Engineer: The surface in question is the exposed edge of a small β-rich domain, where two neighbouring strands, the loops beside them and one helix tryptophan form a patch that is part greasy, part strongly charged. The target is a gamma-butyrobetaine hydroxylase-like N-terminal domain-containing protein from Hyphomicrobiales, and the binder is a 78-residue minibinder.

Target sequence: MTAPKELRVSKDRKLLTVTFPGHQPFELPAELLRVASPSAEVQGHSPEQRVTVPGKRDVAILKIEPVGNYAVRITFDDFHDTGIFTWNYLHTLGHEKDARWNAYLAELDEKGLSRDR

Starting binder sequence: ELKIIYEADLSEAEYFELIRSAMRALREDQEAAAANAALRMSQTAEFEFINGSDSGSSSSSDGSNILIIRLRWEPLPQ

Structure prediction before any mutation:
């Protein structure tokens, strides 16, 4: 997967804009990135171990660090830093953003959880 | 080339931490690449600071500064 040419963190640090060469930018909210983090803390080691993460409405991006030539590590202001976002995963999140977001909201509702702390 | 751009209004401490963090990550990757002979790439970072008042093209009403970190991966010579 080709690296993006630009990762842009908004002024309030709650939006990551990802631009792949030759493509329209994807806007990914920090909250989406956080709750869909590829970290084992969130995804577990099997689908049934996946965690529905509540309380992240106000989460922001602290820093983005390169991992090889294939990914970045994103640290959030809740100090979650174990998610390694590959270029392929960022691309997937961009294209599936609305579907993933709506599924997350439905999961919160089903479990009586909230985006709020 | 990958650009990581922070439009956020950064304190001096935050600015230096972002630069230092990027350099540490590159150093760790270089050490891993040395252990894995299959990776024949060099990795470099360049840093650019754009003062919000000097940019003129910034849409920020408070004159936020911009930090740009440019990451490049190039094949090793020869």
């Amino acid at each position: 997967m080709t690296a993006p040419k630009e990762l842009r963190v908004s002024k309030d640090r709650k939006l990551l804009t990802v631009t792949f060469p030759g493509h329209q930018p994807f806007e990914l909210p920090a909250e989406l990135l956080r709750v869909a983090s590829p970290s084992a803390e969130v995804q577990g080691h099997s689908p049934e171990q996946r965690v529905t993460v509540p309380g992240k409405r106000d989460v922001a991006i602290l820093k983005i660090e390169p991992v090889g030539n294939y990914a970045v590590r994103i640290t959030f202001d809740d100090f979650h830093d174990t998610g390694i976002f590959t270029w392929n995963y960022l691309h997937t999140l961009g294209h599936e953003k609305d579907a993933r977001w709506n599924a997350y909201l439905a999961e919160l509702d089903e479990k009586g959880l909230s985006r709020d702390r | 080339e990958l650009k990581i751009i922070y439009e956020a209004d950064l304190s001096e401490a935050e600015y230096f931490e972002l630069i230092r963090s990027a350099m540490r990550a590159l150093r760790e990757d270089q050490e891993a690449a040395a252990a894995n002979a299959a990776l024949r790439m060099s990795q470099t970072a360049e840093f650019e600071f754009i003062n919000g008042s000097d940019s003129g093209s910034s849409s920020s009403s408070d004159g936020s500064n911009i930090l740009i970190i440019r990451l490049r991966w190039e094949p090793l010579p020869q």

What holds the two together at the outset?

Analyst: Mostly the binder's first strand, residues 2 to 7, which runs along target strand K5 to V9 with backbone hydrogen bonds. L2 packs against target P4, E6, L7 and W87, while Y6 reaches across to V9, K63 and I64. The binder's first helix sets E14 and E17 against target R13 and K63, and its third strand brings L71 and W73 to P66, G68 and N69. All of this, poses and rankings alike, is computed, so experiments could well disagree.

Engineer: The first mutant is I4L + E7R, both on strand 1. I4 packs on target I64. E7 packs on target R8, forms a salt bridge with it, and pairs through its backbone with V9. How does it rank against the start?

Analyst: It ranks lower, so the start remains the running best. L4 still packs on I64 and adds L7. R7 keeps its backbone pairing, extended to K11, but now sets a positive charge beside R8. That repulsion, replacing a salt bridge, is the likelier cost, though the pair isn't separated.

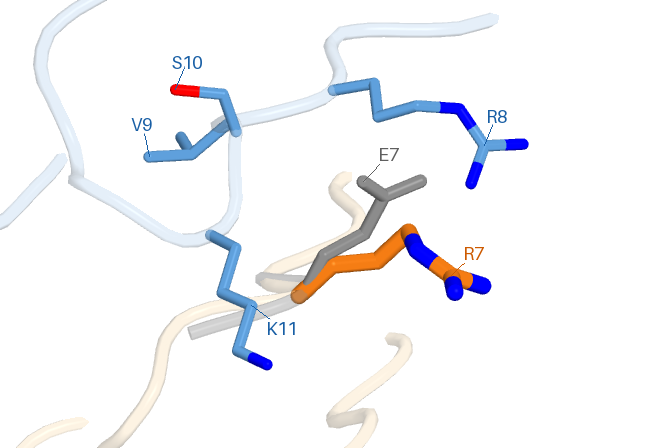
Close-up of E7R, with the old side chain in gray, the new one in orange and target residues R8, V9, S10 and K11 in blue. The close-ups each come from a single predicted structure, whose polar contacts are dashed; some don't hold up in repeat predictions, and the text doesn't count them.

Engineer: Next, a mutant with four mutations: I4Y + E14N + S64Q + L71N. I4 packs on target I64, E14 on helix 1 forms a salt bridge with R13, S64 in a loop makes only marginal contact with K11, and L71 on strand 3 packs on P66. Where does this land?

Analyst: Predicted affinity decreases sharply, and the running best stands. The model doesn't place this mutant reliably on the target, so there are no new contacts to read. E14N removes a charge that faced R13, and L71N puts a polar group where a greasy one met P66. Either could contribute, but four changes at once leave the blame unassigned.

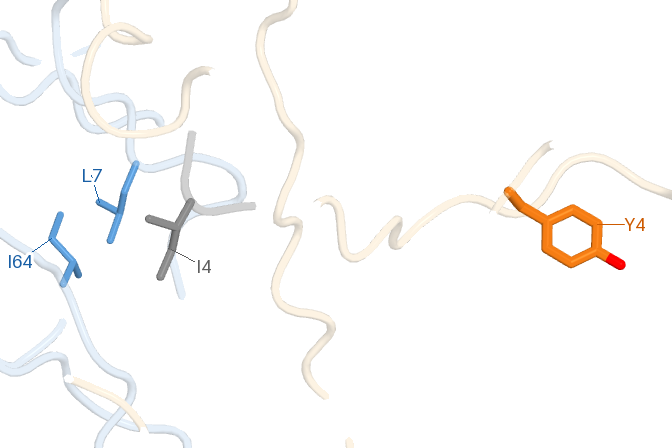
Close-up of I4Y laid onto the earlier design's pose, with target residues L7 and I64.

Engineer: Now L2S + Y6K, again on strand 1. L2 covers target P4, E6, L7 and W87. Y6 packs on V9 and K63, and its side chain hydrogen-bonds to the backbone of I64. What happens?

Analyst: This mutant ranks far lower, and the running best is unchanged. Its placement is again unreliable, so the new contacts can't be described. A plausible reason is that both mutations give up greasy or aromatic surface, and K6 would also bring a positive charge towards K63. Their separate shares are unknown.

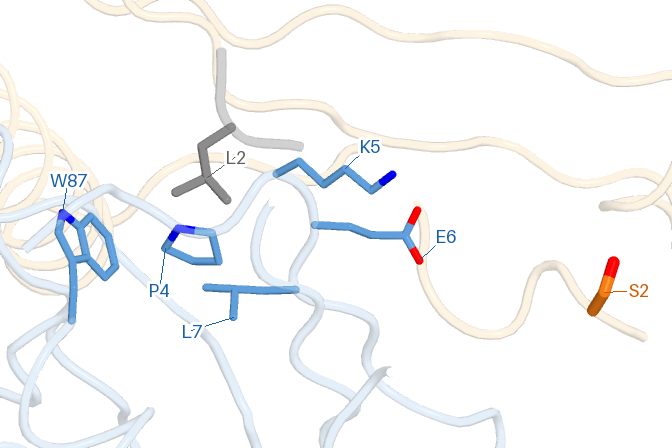
Close-up of L2S laid onto the earlier design's pose, with target residues P4, K5, E6, L7 and W87.

Engineer: L2 appears again in L2A + A8R. L2 has the same four target neighbours, and A8, in the loop after strand 1, packs on target K11 and R13. Does this one rank higher or lower?

Analyst: Lower, though not as drastically as the last. The running best keeps its place. The pose is too uncertain to list contacts. A2 is greasy but small, so it probably fills less of the space near W87, while R8 on the binder adds positive charge near two positive target residues. Both fit the loss, and neither is isolated.

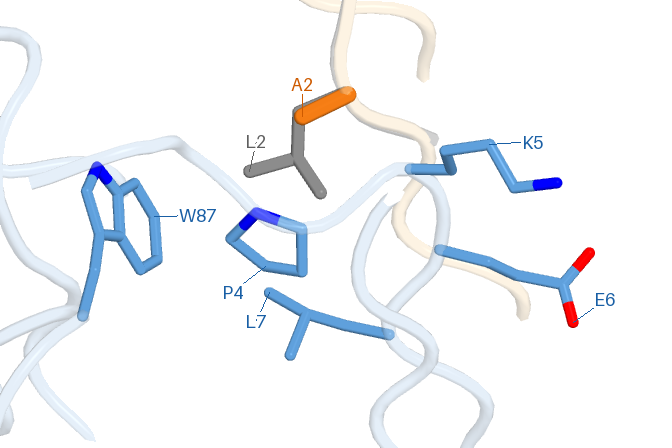
Close-up of L2A, with target residues P4, K5, E6, L7 and W87.

Engineer: The next mutant is Y6N + R24A. Y6 makes the contacts already described with V9, K63 and I64. R24, on helix 1, sits near target K63, like charge facing like. What do the predictions say?

Analyst: Predicted affinity decreases by a wide margin, so nothing is carried forward. There is no dependable pose here either. Removing R24 should ease a repulsion, which makes the loss of the tyrosine's broad ring the more likely problem, but that remains an inference from a pair.

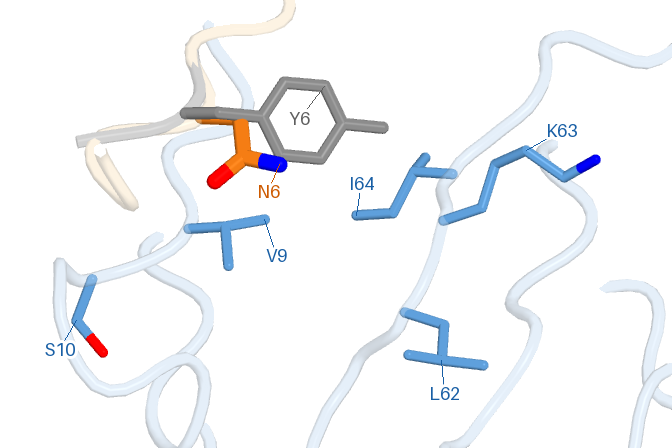
Close-up of Y6N, with target residues V9, S10, L62, K63 and I64.

Engineer: Then K3E + Q43M. K3 on strand 1 pairs backbone to backbone with target K5 and L7. Q43 on strand 2 only grazes G68. How does this compare?

Analyst: It ranks higher and becomes the running best. E3 keeps the backbone pairing, although its charge now lies near target E6, which shouldn't help. M43 packs on P66, greasy against greasy, and that is the more natural source of the gain. The hydrogen bond from D29 to the backbone of G68 disappears. The two mutations aren't tested apart.

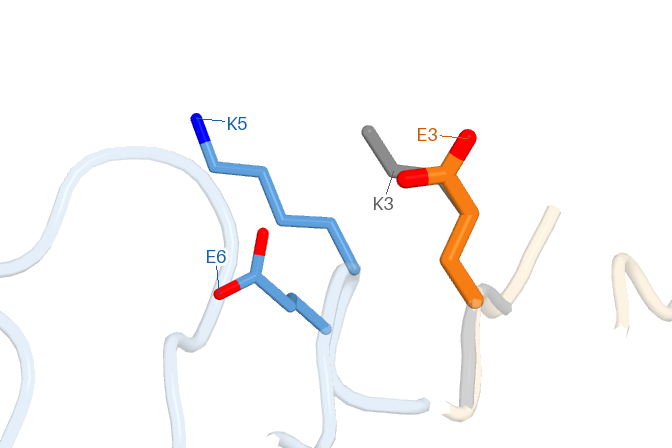
Close-up of K3E, with target residues K5 and E6.

Engineer: On that new background comes A8M + F16E. A8 packs on target K11 and R13, while F16 on helix 1 has no steady contact with the target. Which way does it go?

Analyst: This mutant ranks lower, and the running best stays. M8 packs on K11 but no longer on R13, and E16 still has no steady target contact. The contacts don't settle the cause. F16 may matter to the binder's own packing, where a charge would be unwelcome.

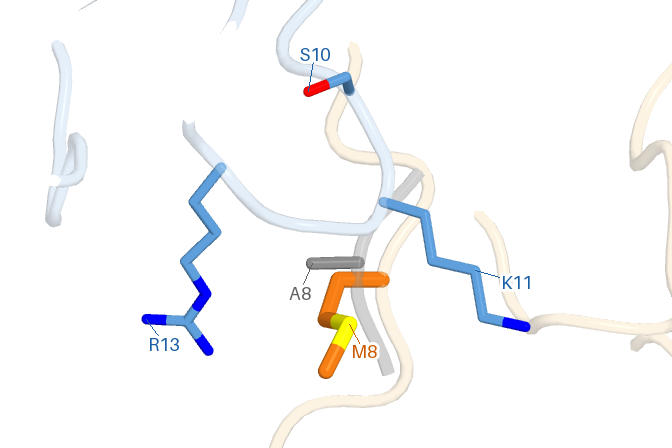
Close-up of A8M, with target residues S10, K11 and R13.

Engineer: A8M returns with a different partner, A22V. A8 touches the same K11 and R13, and A22 on helix 1 has no steady contact with the target. Any difference?

Analyst: It ranks about level with the running best, which is kept. M8 holds both K11 and R13 this time, and V22 just brushes P66. E7 gains backbone pairing with K11, while S21 trades its hydrogen bond to E65 for packing on K63. With A8M tolerated here, F16E looks the likelier fault in the previous mutant.

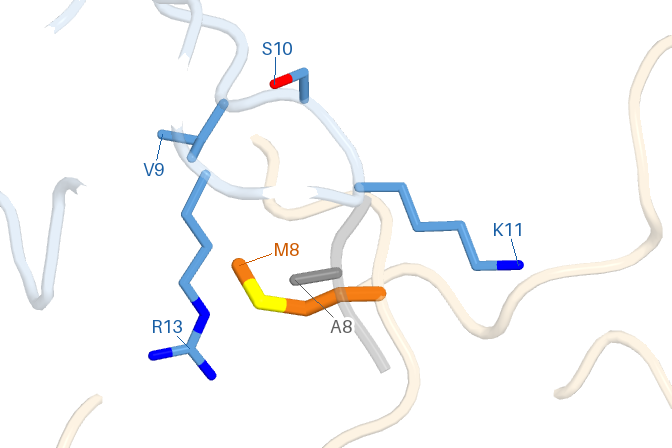
Close-up of A8M, with target residues V9, S10, K11 and R13.

Engineer: Next is I4V + A8N. I4 packs on target I64, and A8 on K11 and R13. What is the result?

Analyst: Predicted affinity decreases, and the running best holds. V4 packs on L7 and I64, so it isn't short of contacts. N8 keeps R13 but loses K11. On helix 1, the salt bridges from E14 to R13 and from E17 to K63 vanish, while S21 and D29 gain hydrogen bonds to K63 and to the backbone of G68. Losing two charge pairs plausibly outweighs those gains, but which mutation causes it is unclear.

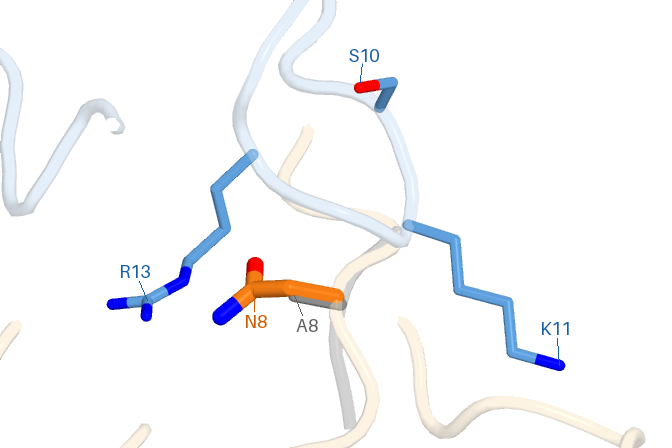
Close-up of A8N, with target residues S10, K11 and R13.

Engineer: Now I5Y + W73Y. I5 on strand 1 packs on target E6 and R8 and pairs through its backbone with L7 and V9. W73 on strand 3 packs on G68 and N69, and its side chain hydrogen-bonds to the backbone of G68. How does it fare?

Analyst: Much worse: it ranks far lower, and neither mutation is kept. Y5 retains every listed contact of I5. Y73 packs only on N69, having lost both its packing on G68 and its hydrogen bond there, though D29 regains one to that backbone. The smaller ring at 73 is therefore the better suspect, without being proven.

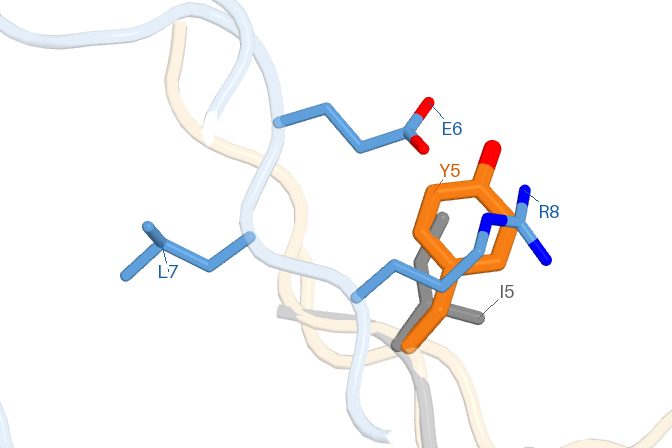
Close-up of I5Y, with target residues E6, L7 and R8.

Engineer: E3K + L71I is next. E3 pairs through its backbone with target K5 and L7, its charge near E6. L71 packs on P66. Does the charge swap change the ranking?

Analyst: Hardly: it ranks about the same, so the running best remains. K3 keeps the backbone pairing and gains a salt bridge with E6, and I71 still packs on P66. D9 also gains a salt bridge with K11. Perhaps the charge at 3 counts for little because the backbone does the holding. That would also point to Q43M as the source of the earlier gain, unless L71I masks something.

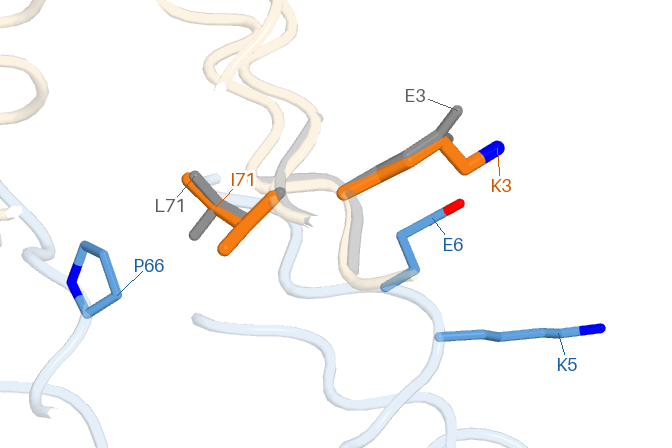
Close-up of E3K and L71I, with target residues K5, E6 and P66.

Engineer: Then A8E + L10Y, both in the loop after strand 1. A8 packs on target K11 and R13, and L10 makes slight contact with R13. Two positive residues, one new acid: what follows?

Analyst: It ranks lower, leaving the running best in place. E8 packs on K11 and R13, yet no salt bridge appears in the model, and Y10 now packs on R13. More contact with no gain means the contacts don't explain this result.

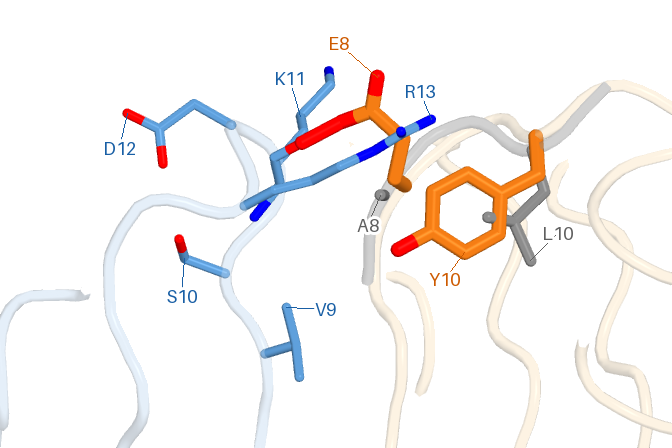
Close-up of A8E and L10Y, with target residues V9, S10, K11, D12 and R13.

Engineer: The next mutant joins four mutations: E7D + A8M + A22V + S42R. E7 packs on R8, bridges to it and pairs with V9, and A8 packs on K11 and R13. A22 on helix 1 and S42 on strand 2 have no steady target contact. Where does it rank?

Analyst: Higher, and all four mutations join the running best. D7 keeps the salt bridge with R8 and the backbone pairing with V9. M8 packs on V9 as well as K11 and R13, and S59 gains a backbone hydrogen bond to R8. V22 and R42 still lack steady target contact. Since A8M + A22V alone ranked level, the gain probably needs E7D, S42R or both, and the contacts can't say which.

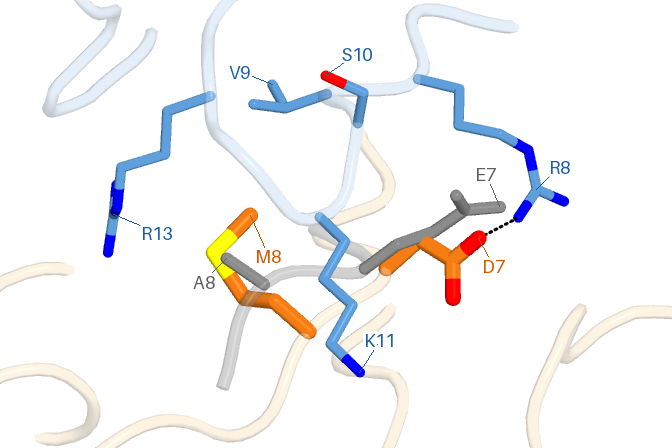
Close-up of E7D and A8M, with target residues R8, V9, S10, K11 and R13.

Engineer: From there, E3Q + M43Q. E3 pairs through its backbone with target K5 and L7, near E6, and M43 packs on P66. What does neutralizing one and making the other polar do?

Analyst: Predicted affinity decreases greatly, so both are dropped. Q3 keeps its backbone pairing and sheds the like charge near E6. Q43 still touches P66, but a polar side chain probably suits that greasy proline less well. The backbone hydrogen bond from S59 to R8 is also lost. The size of the fall is more than these contacts explain.

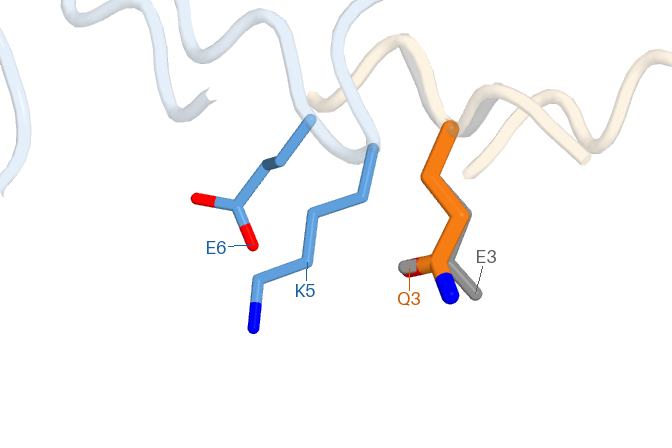
Close-up of E3Q, with target residues K5 and E6.

Engineer: Next, E1M + L71I. E1, at the chain start, makes only faint contact with target P4 and K5, and L71 packs on P66. Which way?

Analyst: It ranks higher and becomes the running best. M1 touches P4 and K5 as faintly as before, and I71 still packs on P66. The visible change is at W73, which now also packs on A3 and W87, adding greasy and aromatic contact that may account for the gain. L71I sat in a level mutant earlier, which hints at E1M without isolating it.

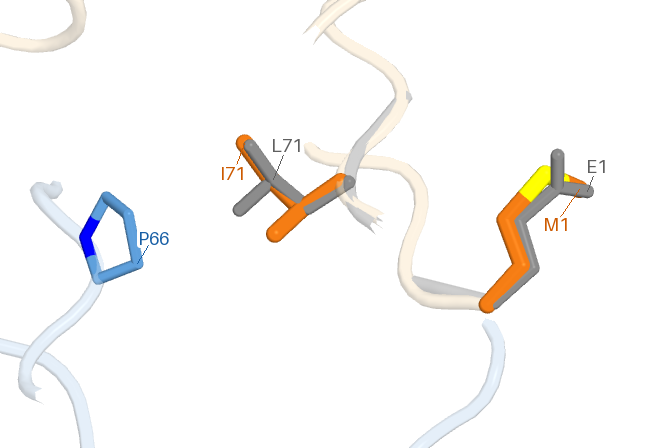
Close-up of E1M and L71I, with target residue P66.

Engineer: Now Y6H + L10P. Y6 packs on target V9 and K63 and hydrogen-bonds to the backbone of I64, while L10 makes slight contact with R13. Can histidine stand in?

Analyst: Not by these predictions: the mutant ranks far lower, and the running best stays. H6 keeps the hydrogen bond to I64's backbone but loses the packing on V9 and K63. P10 touches R13 as lightly as L10 did. The lost packing is the likely reason, though P10 could also disturb the loop.

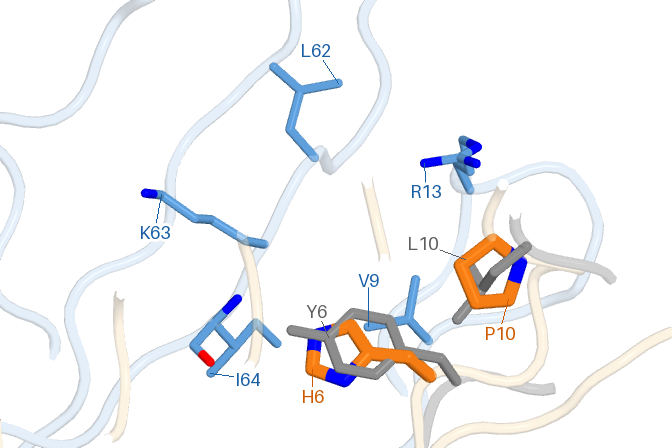
Close-up of Y6H and L10P, with target residues V9, R13, L62, K63 and I64.

Engineer: And I5V + S21A? I5 packs on target E6 and R8 and pairs with L7 and V9, while S21 on helix 1 packs on K63 and E65.

Analyst: No real change: it ranks about level, and the running best is retained. V5 and A21 keep all the listed contacts of the residues they replace. Valine is still greasy and branched, so a near-neutral result is unsurprising.

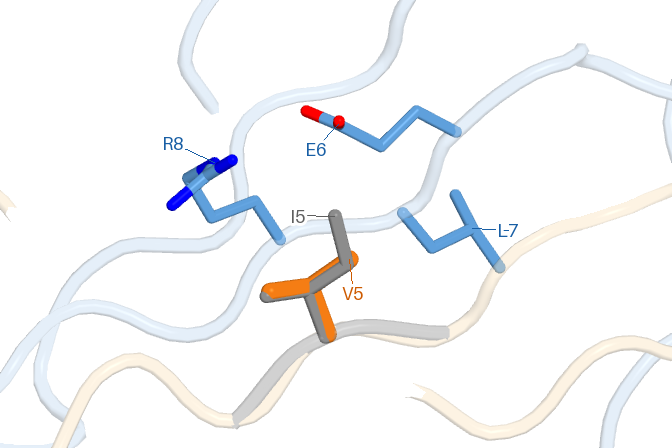
Close-up of I5V, with target residues E6, L7 and R8.

Engineer: So which design ends up on top?

Analyst: The one that took in E1M + L71I, on top of K3E + Q43M and E7D + A8M + A22V + S42R. It ranks far higher than the start, with a confidently modelled interface.

Final binder sequence: MLEIIYDMDLSEAEYFELIRSVMRALREDQEAAAANAALRMRMTAEFEFINGSDSGSSSSSDGSNILIIRIRWEPLPQ

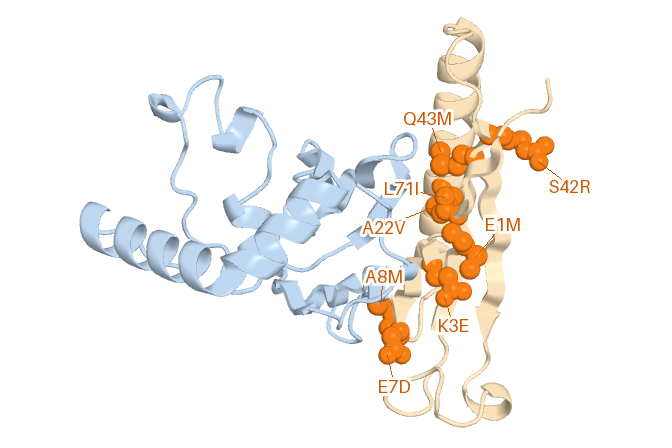
The whole final complex, with the target in pale blue, the binder in pale orange and the side chains that differ from the start as orange spheres.

Engineer: What does this target want from a binder, then?

Analyst: The predictions favor a first strand that pairs with target K5 to V9 and carries the right side chains. Position 6 wants tyrosine: K, N and H all appear in mutants that rank far lower. Position 2 wants a large greasy residue beside W87, since both S and A come with losses. Isoleucine is the safe choice at 4, although L, V and Y were each tried only with partners. At 5, valine does as well as isoleucine.

Engineer: And the charges?

Analyst: Position 7 favors an acid facing R8, and arginine there is best avoided. E14 and E17 suit R13 and K63. At 8, methionine is tolerated and sits in the winning design, whereas R, N and E all occur in lower-ranking pairs. At 3, E and K look interchangeable.

Engineer: What about the far side, around P66?

Analyst: Greasy residues look best: methionine at 43, and leucine or isoleucine at 71. Keep tryptophan at 73, which spans A3, G68, N69 and W87. Avoid polar replacements at 43 and 71, and leave F16 alone even though it doesn't touch the target. Most of these mutations were tested in company, so single changes would be the cleanest next check.